# Editing a nanobody against a DUF2508 protein

A tyrosine sits on a helix of the DUF2508 domain-containing protein from Oscillospiraceae, offering both an aromatic ring and a hydroxyl group, with an aspartate, a methionine and a leucine close by. This surface is our target, and the binder is a nanobody. Every structure and binding effect described here comes from computation, and none has been measured.

Target sequence: MKEAFGPADNIADGKMYLRLAADMDNRIAELRDRFNSTGDMQFYYKIQELKKIRREHRDTAALLLRRGELREREKAGKGEHCR

Starting nanobody: EVQLVESGGGLVQAGGSLRLSCAASGFNVSNKTMTWYRQAPGKEREWVAAIAYWDFTAYADSVKGRFTISRDNSKNTVYLQMNSLKPEDTAVYYCNVHRQGRGGYIERYWGQGTQVTVSS

Co-folded model of the target and the binder:
Amino acid sequence: MKEAFGPADNIADGKMYLRLAADMDNRIAELRDRFNSTGDMQFYYKIQELKKIRREHRDTAALLLRRGELREREKAGKGEHCR
Amino acid sequence: EVQLVESGGGLVQAGGSLRLSCAASGFNVSNKTMTWYRQAPGKEREWVAAIAYWDFTAYADSVKGRFTISRDNSKNTVYLQMNSLKPEDTAVYYCNVHRQGRGGYIERYWGQGTQVTVSS
Repeated sequence: MKEAFGPADNIADGKMYLRLAADMDNRIAELRDRFNSTGDMQFYYKIQELKKIRREHRDTAALLLRRGELREREKAGKGEHCR
Repeated sequence: EVQLVESGGGLVQAGGSLRLSCAASGFNVSNKTMTWYRQAPGKEREWVAAIAYWDFTAYADSVKGRFTISRDNSKNTVYLQMNSLKPEDTAVYYCNVHRQGRGGYIERYWGQGTQVTVSS
């Protein structure tokens, strides 16, 4: 079943993606410390891969939060008309 | 083409456990953020848990410590292990994936849901 937009849950979904991206920040910092201490290139490659994934999550969050903001603007505009 | 099928719901006493399954087809669960939502009668659908690439996970505060999301890539299936169930966990549980479209469009795909009922 496909749904193009969820009106009230765009902001909640956006925050979920930001929470995941924040956890990725922490893991990247951990991997960087291990790379610095060992010189093992596997940590460098994992950092690069995880940065790509983090970017995808941040981009998805931005889209969802923007859609949530636009929907709230539409409600506020209608509310102003009714004042 | 994208299909999600939830199973494993049922009736359970408070304090009990259930494991939900979400069998996916039309995409690989291994490289997507997969999410469980739930909706109780008369309430809005709410996010419960998510699992991302490298098995990063996030949980709603109301279920943290009690629920565990996981996946089995060989079966293309996502799981929700629900422990210490409470009557307020009673809901239809939905598996979900977000699919990014061109121009910033996001499509949400849902299964049909599986009923979880927790009796006191």

Residues are numbered sequentially along each chain, without an antibody numbering scheme, which makes that tyrosine the target's Tyr17. The nanobody meets the target with its binding loops (CDR1, CDR2 and CDR3) and part of its framework. In each round, a script edits the working design, meaning the best one so far.

Round 1. The edits are Ala52Arg in CDR2, where alanine rests against target Leu20, and Gly104Ile in CDR3, where glycine grazes target Leu63. Introducing them is predicted to lower binding, and the working design stays. No reliable pose emerges. A long, charged arginine may fit poorly beside the leucine, though either edit could be responsible.

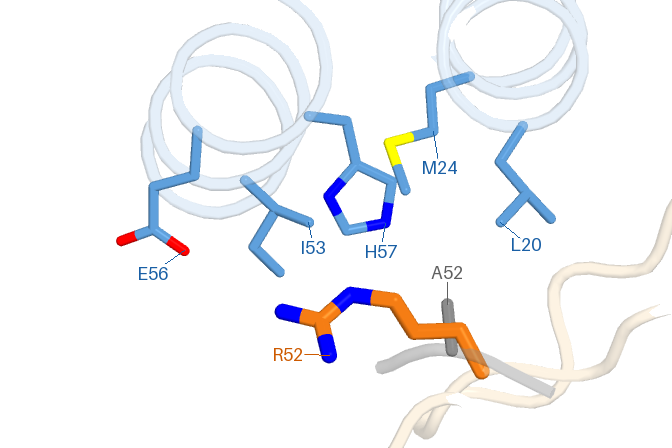
Ala52Arg, with the old side chain in gray, the new one in orange, and target Leu20, Met24, Ile53, Glu56 and His57 in blue. Dashes in these pictures mark polar contacts in a single prediction; the description keeps to bonds found in a majority of the models.

Round 2. Ala50Ile and Tyr59His in CDR2 come with Gly104Arg. Ala50 lies against target Met16, Tyr59 makes a backbone hydrogen bond to target Arg19, and Gly104 brushes target Leu63. What the trio does, basically, is sharply reduce predicted binding, so it is dropped. The binder cannot be placed with confidence. Crowding at Met16 is one possible cause.

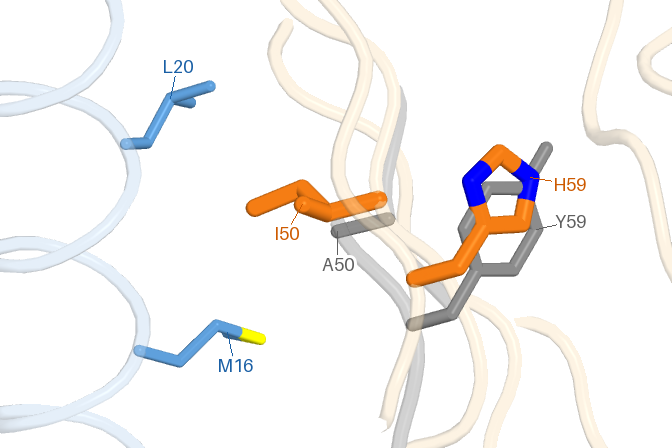
Ala50Ile and Tyr59His, with target Met16 and Leu20.

Round 3. Thr57Asn changes a CDR2 residue that skims target Leu20 and Asp23, while Tyr109Ser removes a CDR3 ring lying against target Lys2. With these edits, the modelled binder may well bind about as before, and the working design stands. Asn57 gains a backbone hydrogen bond to Asp23, while contacts with target Met1 and Lys2 fall away. The changes may cancel, or each may matter little.

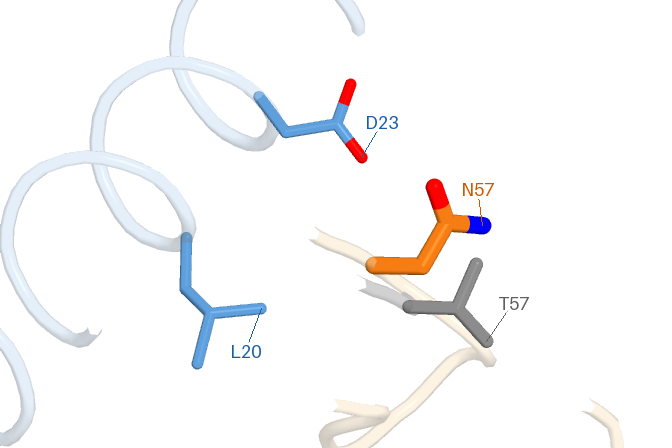
Thr57Asn, with target Leu20 and Asp23.

Round 4. Ala52Phe puts a ring where alanine meets target Leu20. His98Lys replaces a CDR3 histidine that touches target Asp13 and hydrogen-bonds to target Tyr17. Following these edits, the binder is expected to bind less tightly, and neither is kept. With no dependable pose, the cost of added bulk cannot be separated from that of losing the histidine.

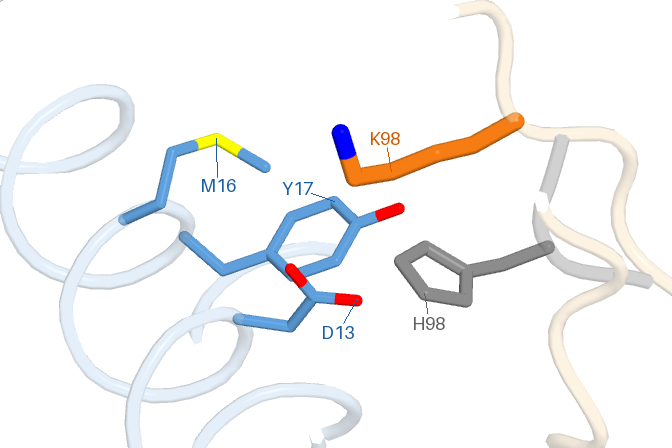
His98Lys, with target Asp13, Met16 and Tyr17.

Round 5. Ala52Leu, Gly104Ile and Tyr105Leu arrive together. Ala52 sits against target Leu20, Gly104 grazes target Leu63, and Tyr105 lightly touches target Phe5 and Arg67. Introducing the set lowers computed binding, so it is discarded. Leu52 reaches target His57, and Ile104 settles on Leu63 with a backbone hydrogen bond to Arg67. However, binder Thr33 loses target Tyr17 and His57, and binder Ala50 loses target Met16, suggesting that the new contacts displace more useful ones.

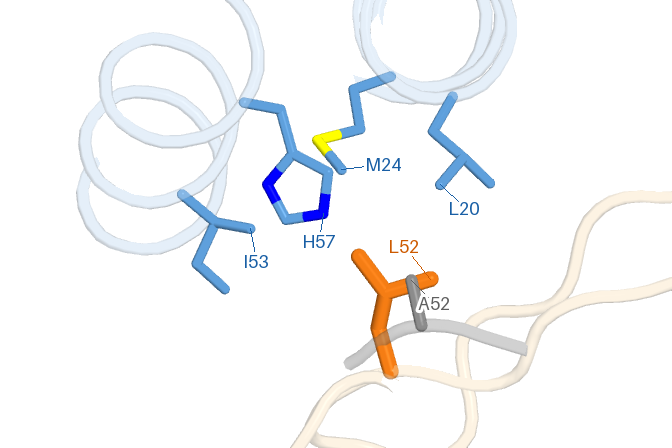
Ala52Leu, with target Leu20, Met24, Ile53 and His57.

Round 6. Ala50Met, on its own, lengthens the side chain facing target Met16. Its basic effect is to reduce predicted binding, and alanine stays. No trustworthy pose results, but this time the cost belongs to a single edit. Methionine is hydrophobic and flexible, so the likely trouble is a simple lack of room.

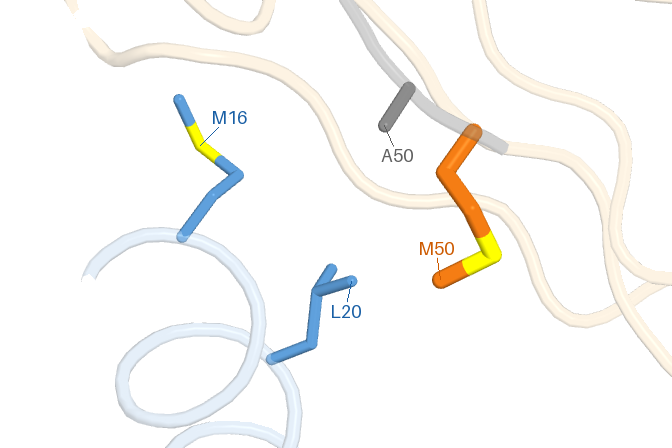
Ala50Met, with target Met16 and Leu20.

Round 7. Thr33Pro alters a CDR1 residue that leans on target Tyr17 and hydrogen-bonds to target His57. Arg108Asn replaces a CDR3 arginine that forms a salt bridge with target Asp13 and hydrogen bonds with target Glu3 and Asn10. With both, the binder may well bind far less avidly, by prediction, and they are dropped. The pose is uncertain, but proline lacks threonine's hydroxyl and asparagine lacks arginine's charge, and either loss could hurt.

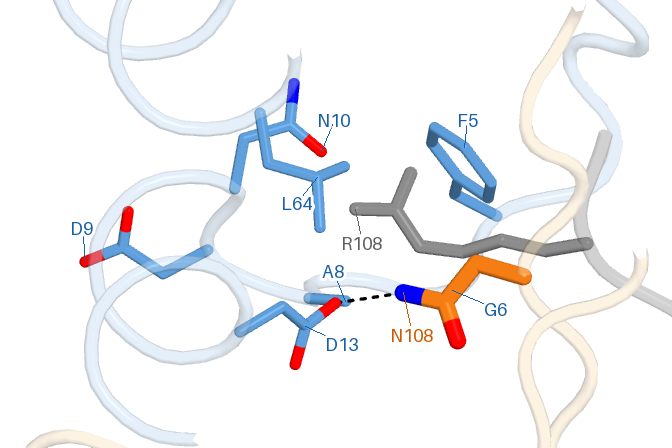
Arg108Asn, with target residues including Asp9, Asn10 and Asp13.

Round 8. Thr33Ser removes just a methyl group from the residue touching target Tyr17 and His57. Following this edit, the binder is predicted to hold less tightly, so threonine remains. Serine keeps the hydrogen bond to His57 but no longer rests on Tyr17, which suggests that the methyl supplies useful packing.

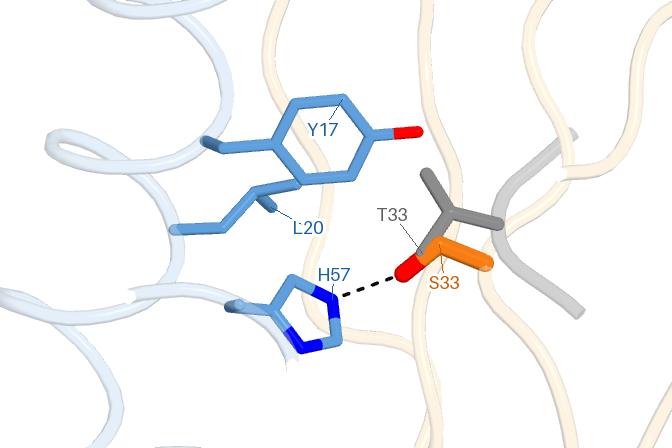
Thr33Ser, with target Tyr17, Leu20 and His57.

Round 9. Ala52Leu and Ala58Phe enlarge CDR2 alanines that both touch target Leu20, with Ala58 also meeting target Arg19. Introducing the pair is expected to lower binding, and it is set aside. Leu52 now meets target Ile53, and Phe58 covers target Leu20, Asp23 and Met24. Meanwhile, binder Ala50 and Trp54 lose target Met16 and Leu50, respectively. The extra bulk may be unseating the loop.

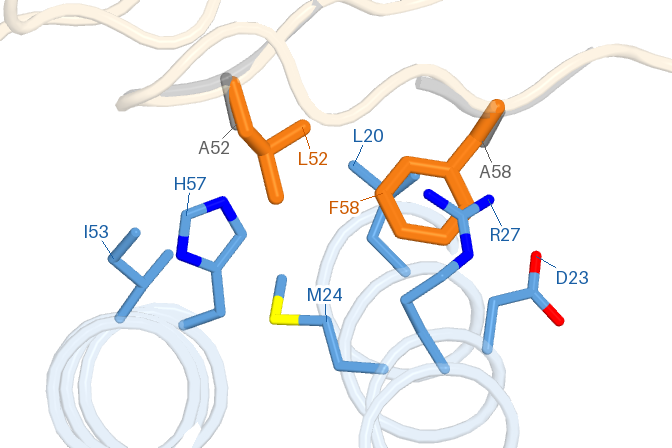
Ala58Phe and Ala52Leu, with the old binder laid onto the new pose near target Leu20, Asp23, Met24 and Ile53.

Round 10. His98Arg changes the histidine that contacts target Asp13 and Tyr17. What this does is boost predicted binding, and it enters the working design. Arginine keeps the packing and hydrogen bond at Tyr17 and adds a salt bridge to Asp13. Histidine is mostly uncharged at neutral pH, so a full positive charge beside the aspartate plausibly helps here.

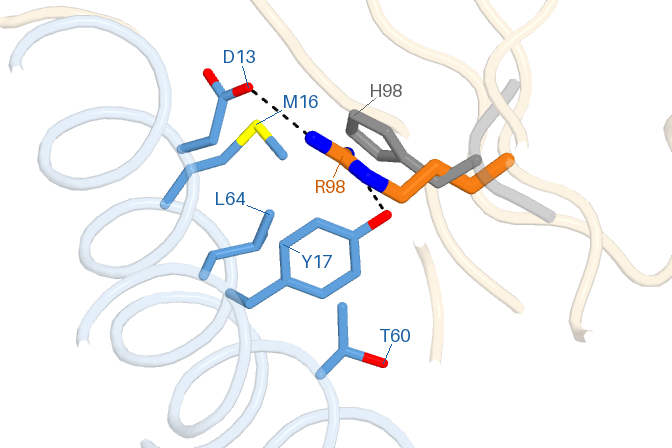
His98Arg, with target Asp13, Met16, Tyr17, Thr60 and Leu64.

Round 11. Gln100Tyr and Gly103Ser alter CDR3 residues that have no lasting contact with the target. With them, the modelled binder may well bind more avidly, and both are carried forward. Tyr100 lies against target Glu56, while Ser103 still finds no steady partner. The broad ring is the likelier contributor, although the edits are not tested apart.

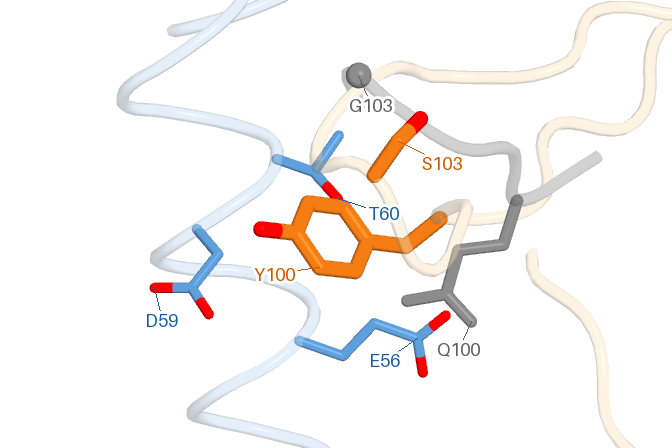
Gln100Tyr and Gly103Ser, with target Glu56, Asp59 and Thr60.

Round 12. Arg98Asn replaces the arginine that pairs with target Asp13 and rests on target Tyr17. Tyr105Phe takes the hydroxyl off a ring grazing target Leu63. Following these edits, the binder is computed to bind more tightly, and both are kept. Asn98 hydrogen-bonds to Tyr17, and Phe105 has no persistent contact. The binder's framework Glu44 now reaches target Asn10 and Arg71, though it also nears the like-charged Glu72. A change in seating may outweigh the lost salt bridge.

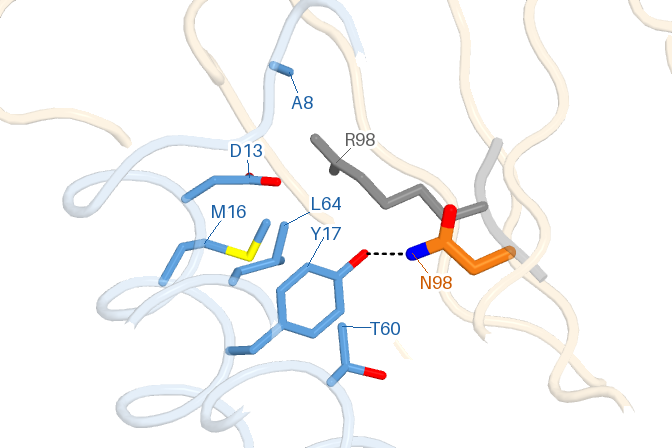
Arg98Asn, with target residues including Asp13, Met16 and Tyr17.

Round 13. The edits are Ala50Trp, Tyr100Lys and Arg108Ile. Ala50 touches target Met16, Tyr100 rests on target Glu56 and Thr60, and Arg108 forms salt bridges with target Asp9 and Asp13. Introducing them greatly lowers predicted binding, and none is kept. No clear pose is found. Tryptophan probably overfills position 50, and losing the ring and the salt bridges could add to the cost.

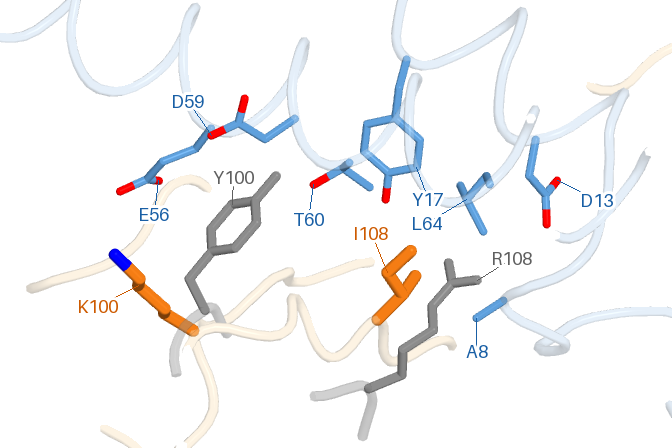
Arg108Ile and Tyr100Lys, with target residues including Asp13, Glu56 and Thr60.

Round 14. Thr35Phe enlarges a CDR1 residue that skims target Met16 and Tyr17. Phe56Trp enlarges a CDR2 ring set against target Asp23, Met24, Arg27 and Leu50. What the pair does, basically, is cut computed binding steeply, so the working design is unchanged. The pose is unresolved, leaving crowding by either ring as only a guess.

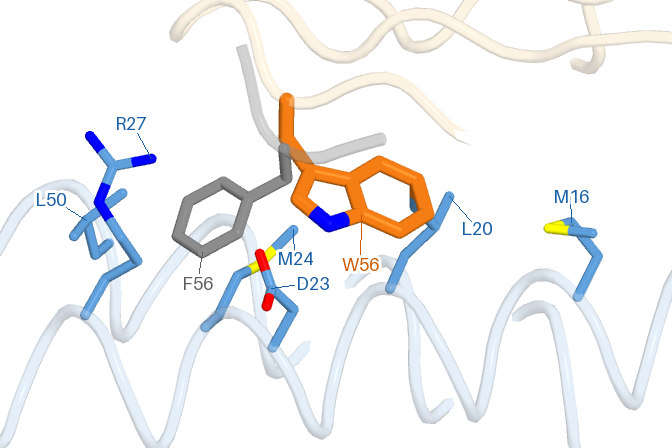
Phe56Trp, with target residues including Asp23, Met24, Arg27 and Leu50.

Round 15. Asn98Arg restores arginine where asparagine hydrogen-bonds to target Tyr17, leaving binder Phe105 in place. With it, the binder is predicted to bind less avidly, so Asn98 stays. The salt bridge to target Asp13 returns, but binder Glu44 loses target Asn10 and Arg71. This isolates asparagine as the preferred residue in this design, perhaps because its shorter side chain lets the framework engage.

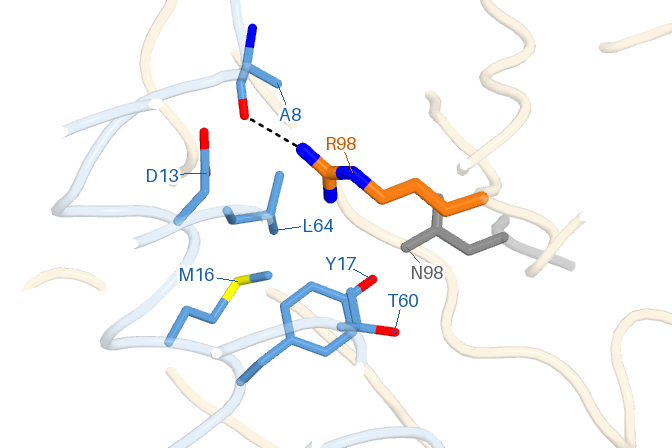
Asn98Arg, with target residues including Ala8, Asp13 and Tyr17.

Round 16. Trp54Glu, Ala58Trp and Arg108Met come together. Trp54 in CDR2 lies on target Leu31, Lys46 and Leu50, Ala58 now only brushes target Met16, Arg19 and Leu20, and Arg108 pairs with target Asp9 and Asp13. Following these edits, the binder is expected to bind far less tightly, and they are discarded. Glu54 forms a salt bridge with Lys46, Trp58 hydrogen-bonds to target Asp23, and Met108 meets target Ala8 and Leu64. But the pose shifts, and binder Tyr37 also lets go of Asp13. Abandoning that acidic patch may be the main cost.

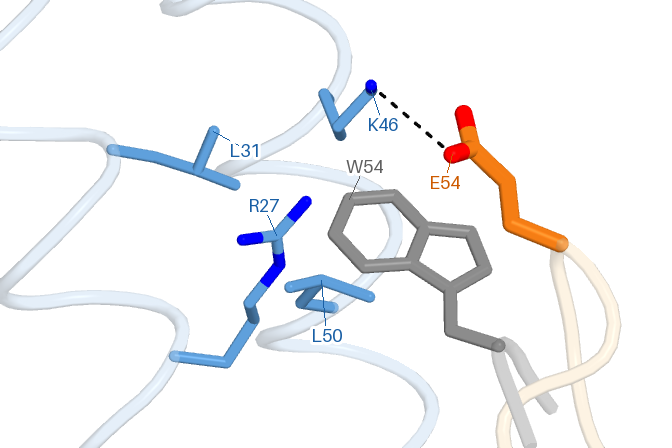
Trp54Glu, with target Arg27, Leu31, Lys46 and Leu50.

Round 17. Tyr53Ser removes a CDR2 ring that rests on target Glu49 and Ile53. Introducing it leaves predicted binding roughly intact, and the working design keeps tyrosine. Ser53 hardly reaches Ile53, while binder Trp54 moves from target Leu31 and Lys46 to target Leu20, Asp23 and Met24. That rearrangement may compensate for the missing ring.

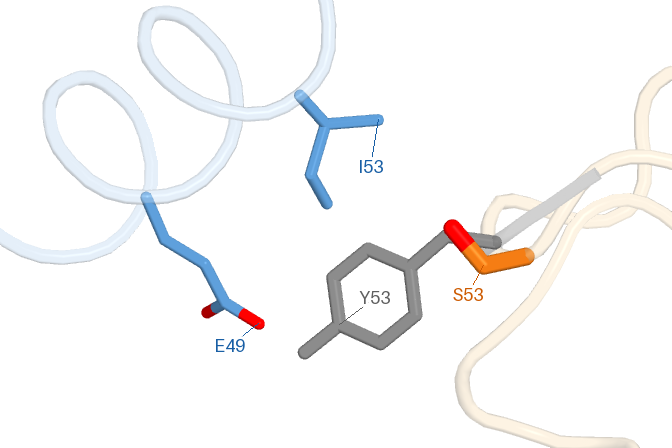
Tyr53Ser, with target Glu49 and Ile53.

Round 18. Tyr53Gly removes the same side chain from target Glu49 and Ile53 entirely, and Ile106Arg replaces a CDR3 residue touching target Leu63. What they do is reduce modelled binding, so neither stays. Gly53 makes no lasting contact, Arg106 lies on target Thr60, and binder Glu44 loses target Asn10 and Arg71. A floppier CDR2 or a charge in place of a hydrophobic contact could explain the drop.

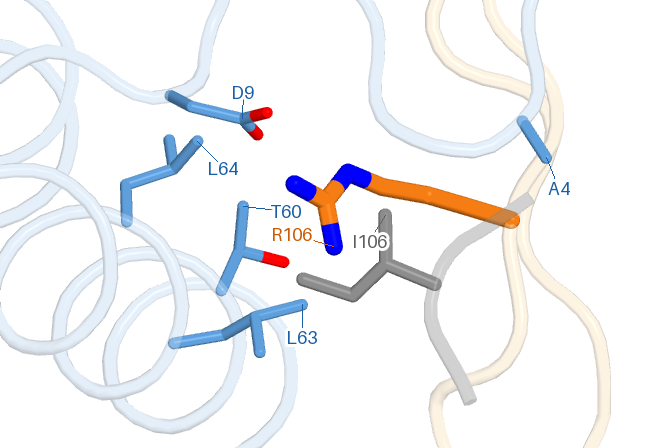
Ile106Arg, with target residues including Thr60, Leu63 and Leu64.

Round 19. Trp54Gly, Phe56Thr and Ala58Leu redistribute bulk along CDR2. Trp54 touches target Leu31, Lys46 and Leu50, Phe56 touches target Asp23, Met24, Arg27 and Leu50, and Ala58 grazes target Met16, Arg19 and Leu20. Following these edits, the binder is predicted to bind more tightly, and all are kept. The Gly54 backbone hydrogen-bonds to Arg27, Thr56 hydrogen-bonds to Asp23 and Arg27, and Leu58 nestles against Met16, Arg19 and Leu20. Binder Tyr53 moves onto Met24 and Arg27. Removing the large rings may let polar groups reach the charged residues while leucine fills the hydrophobic patch, but the credit belongs to the set.

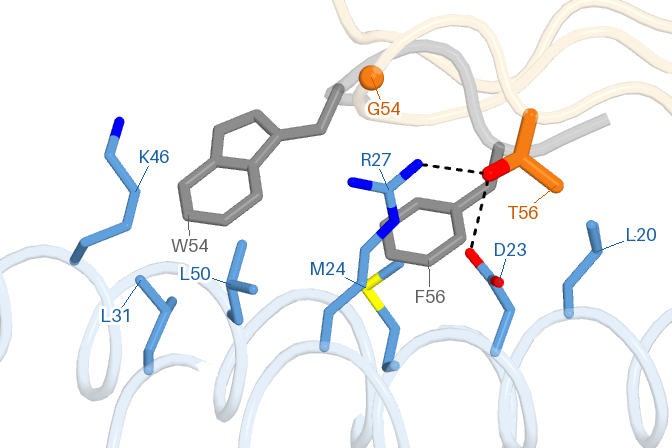
Phe56Thr and Trp54Gly, with target residues including Asp23, Met24, Arg27 and Leu50.

The working design after round 19 is the best overall, with predicted binding far better than the start. It carries Trp54Gly, Phe56Thr, Ala58Leu, His98Asn, Gln100Tyr, Gly103Ser and Tyr105Phe, and its interface is modelled with confidence.

Final nanobody: EVQLVESGGGLVQAGGSLRLSCAASGFNVSNKTMTWYRQAPGKEREWVAAIAYGDTTLYADSVKGRFTISRDNSKNTVYLQMNSLKPEDTAVYYCNVNRYGRSGFIERYWGQGTQVTVSS

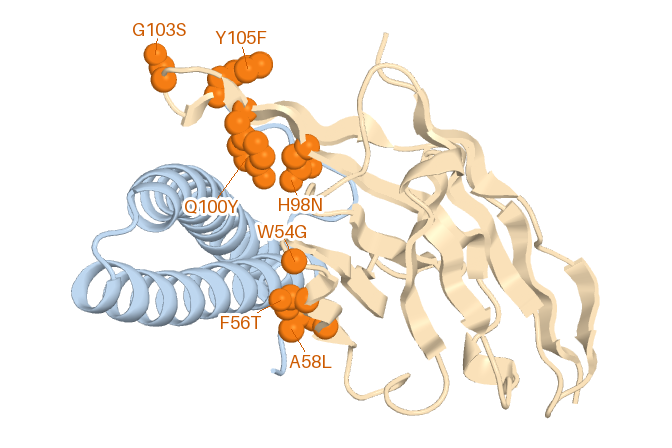
The whole final complex, with the target in pale blue, the binder in pale orange and the side chains that differ from the start as orange spheres.

So what does this target want? Around its Tyr17 and His57, the predictions favor compact hydrogen-bonding side chains: asparagine over arginine at binder position 98, and threonine over serine at 33. At target Asp9 and Asp13, they favor keeping the positive charge of binder Arg108, supported by the hydroxyl of Tyr37. Every design that replaces Arg108 fares far worse, though always with other edits alongside. The binder's framework shares the work, with Glu44 pairing with target Arg71 and Lys75, Arg45 and Trp110 covering target Pro7 and Ala8, and Trp47 resting on target Ala12 and Met16.

In CDR2, the favored combination puts a leucine at 58 against target Met16 and Leu20, small residues at 54 and 56 for hydrogen bonds at target Asp23 and Arg27, and Tyr53 over target Met24 and Leu50. In CDR3, it sets the ring of Tyr100 and the aliphatic Ile106 along the target helix from Glu56 to Thr60.

The predictions argue against enlarging binder Ala50 and, less directly, against enlarging Ala52 or placing a large ring at 58. Above all, they favor side chains that fit without unseating their neighbors, since a new contact can come at the price of better ones elsewhere.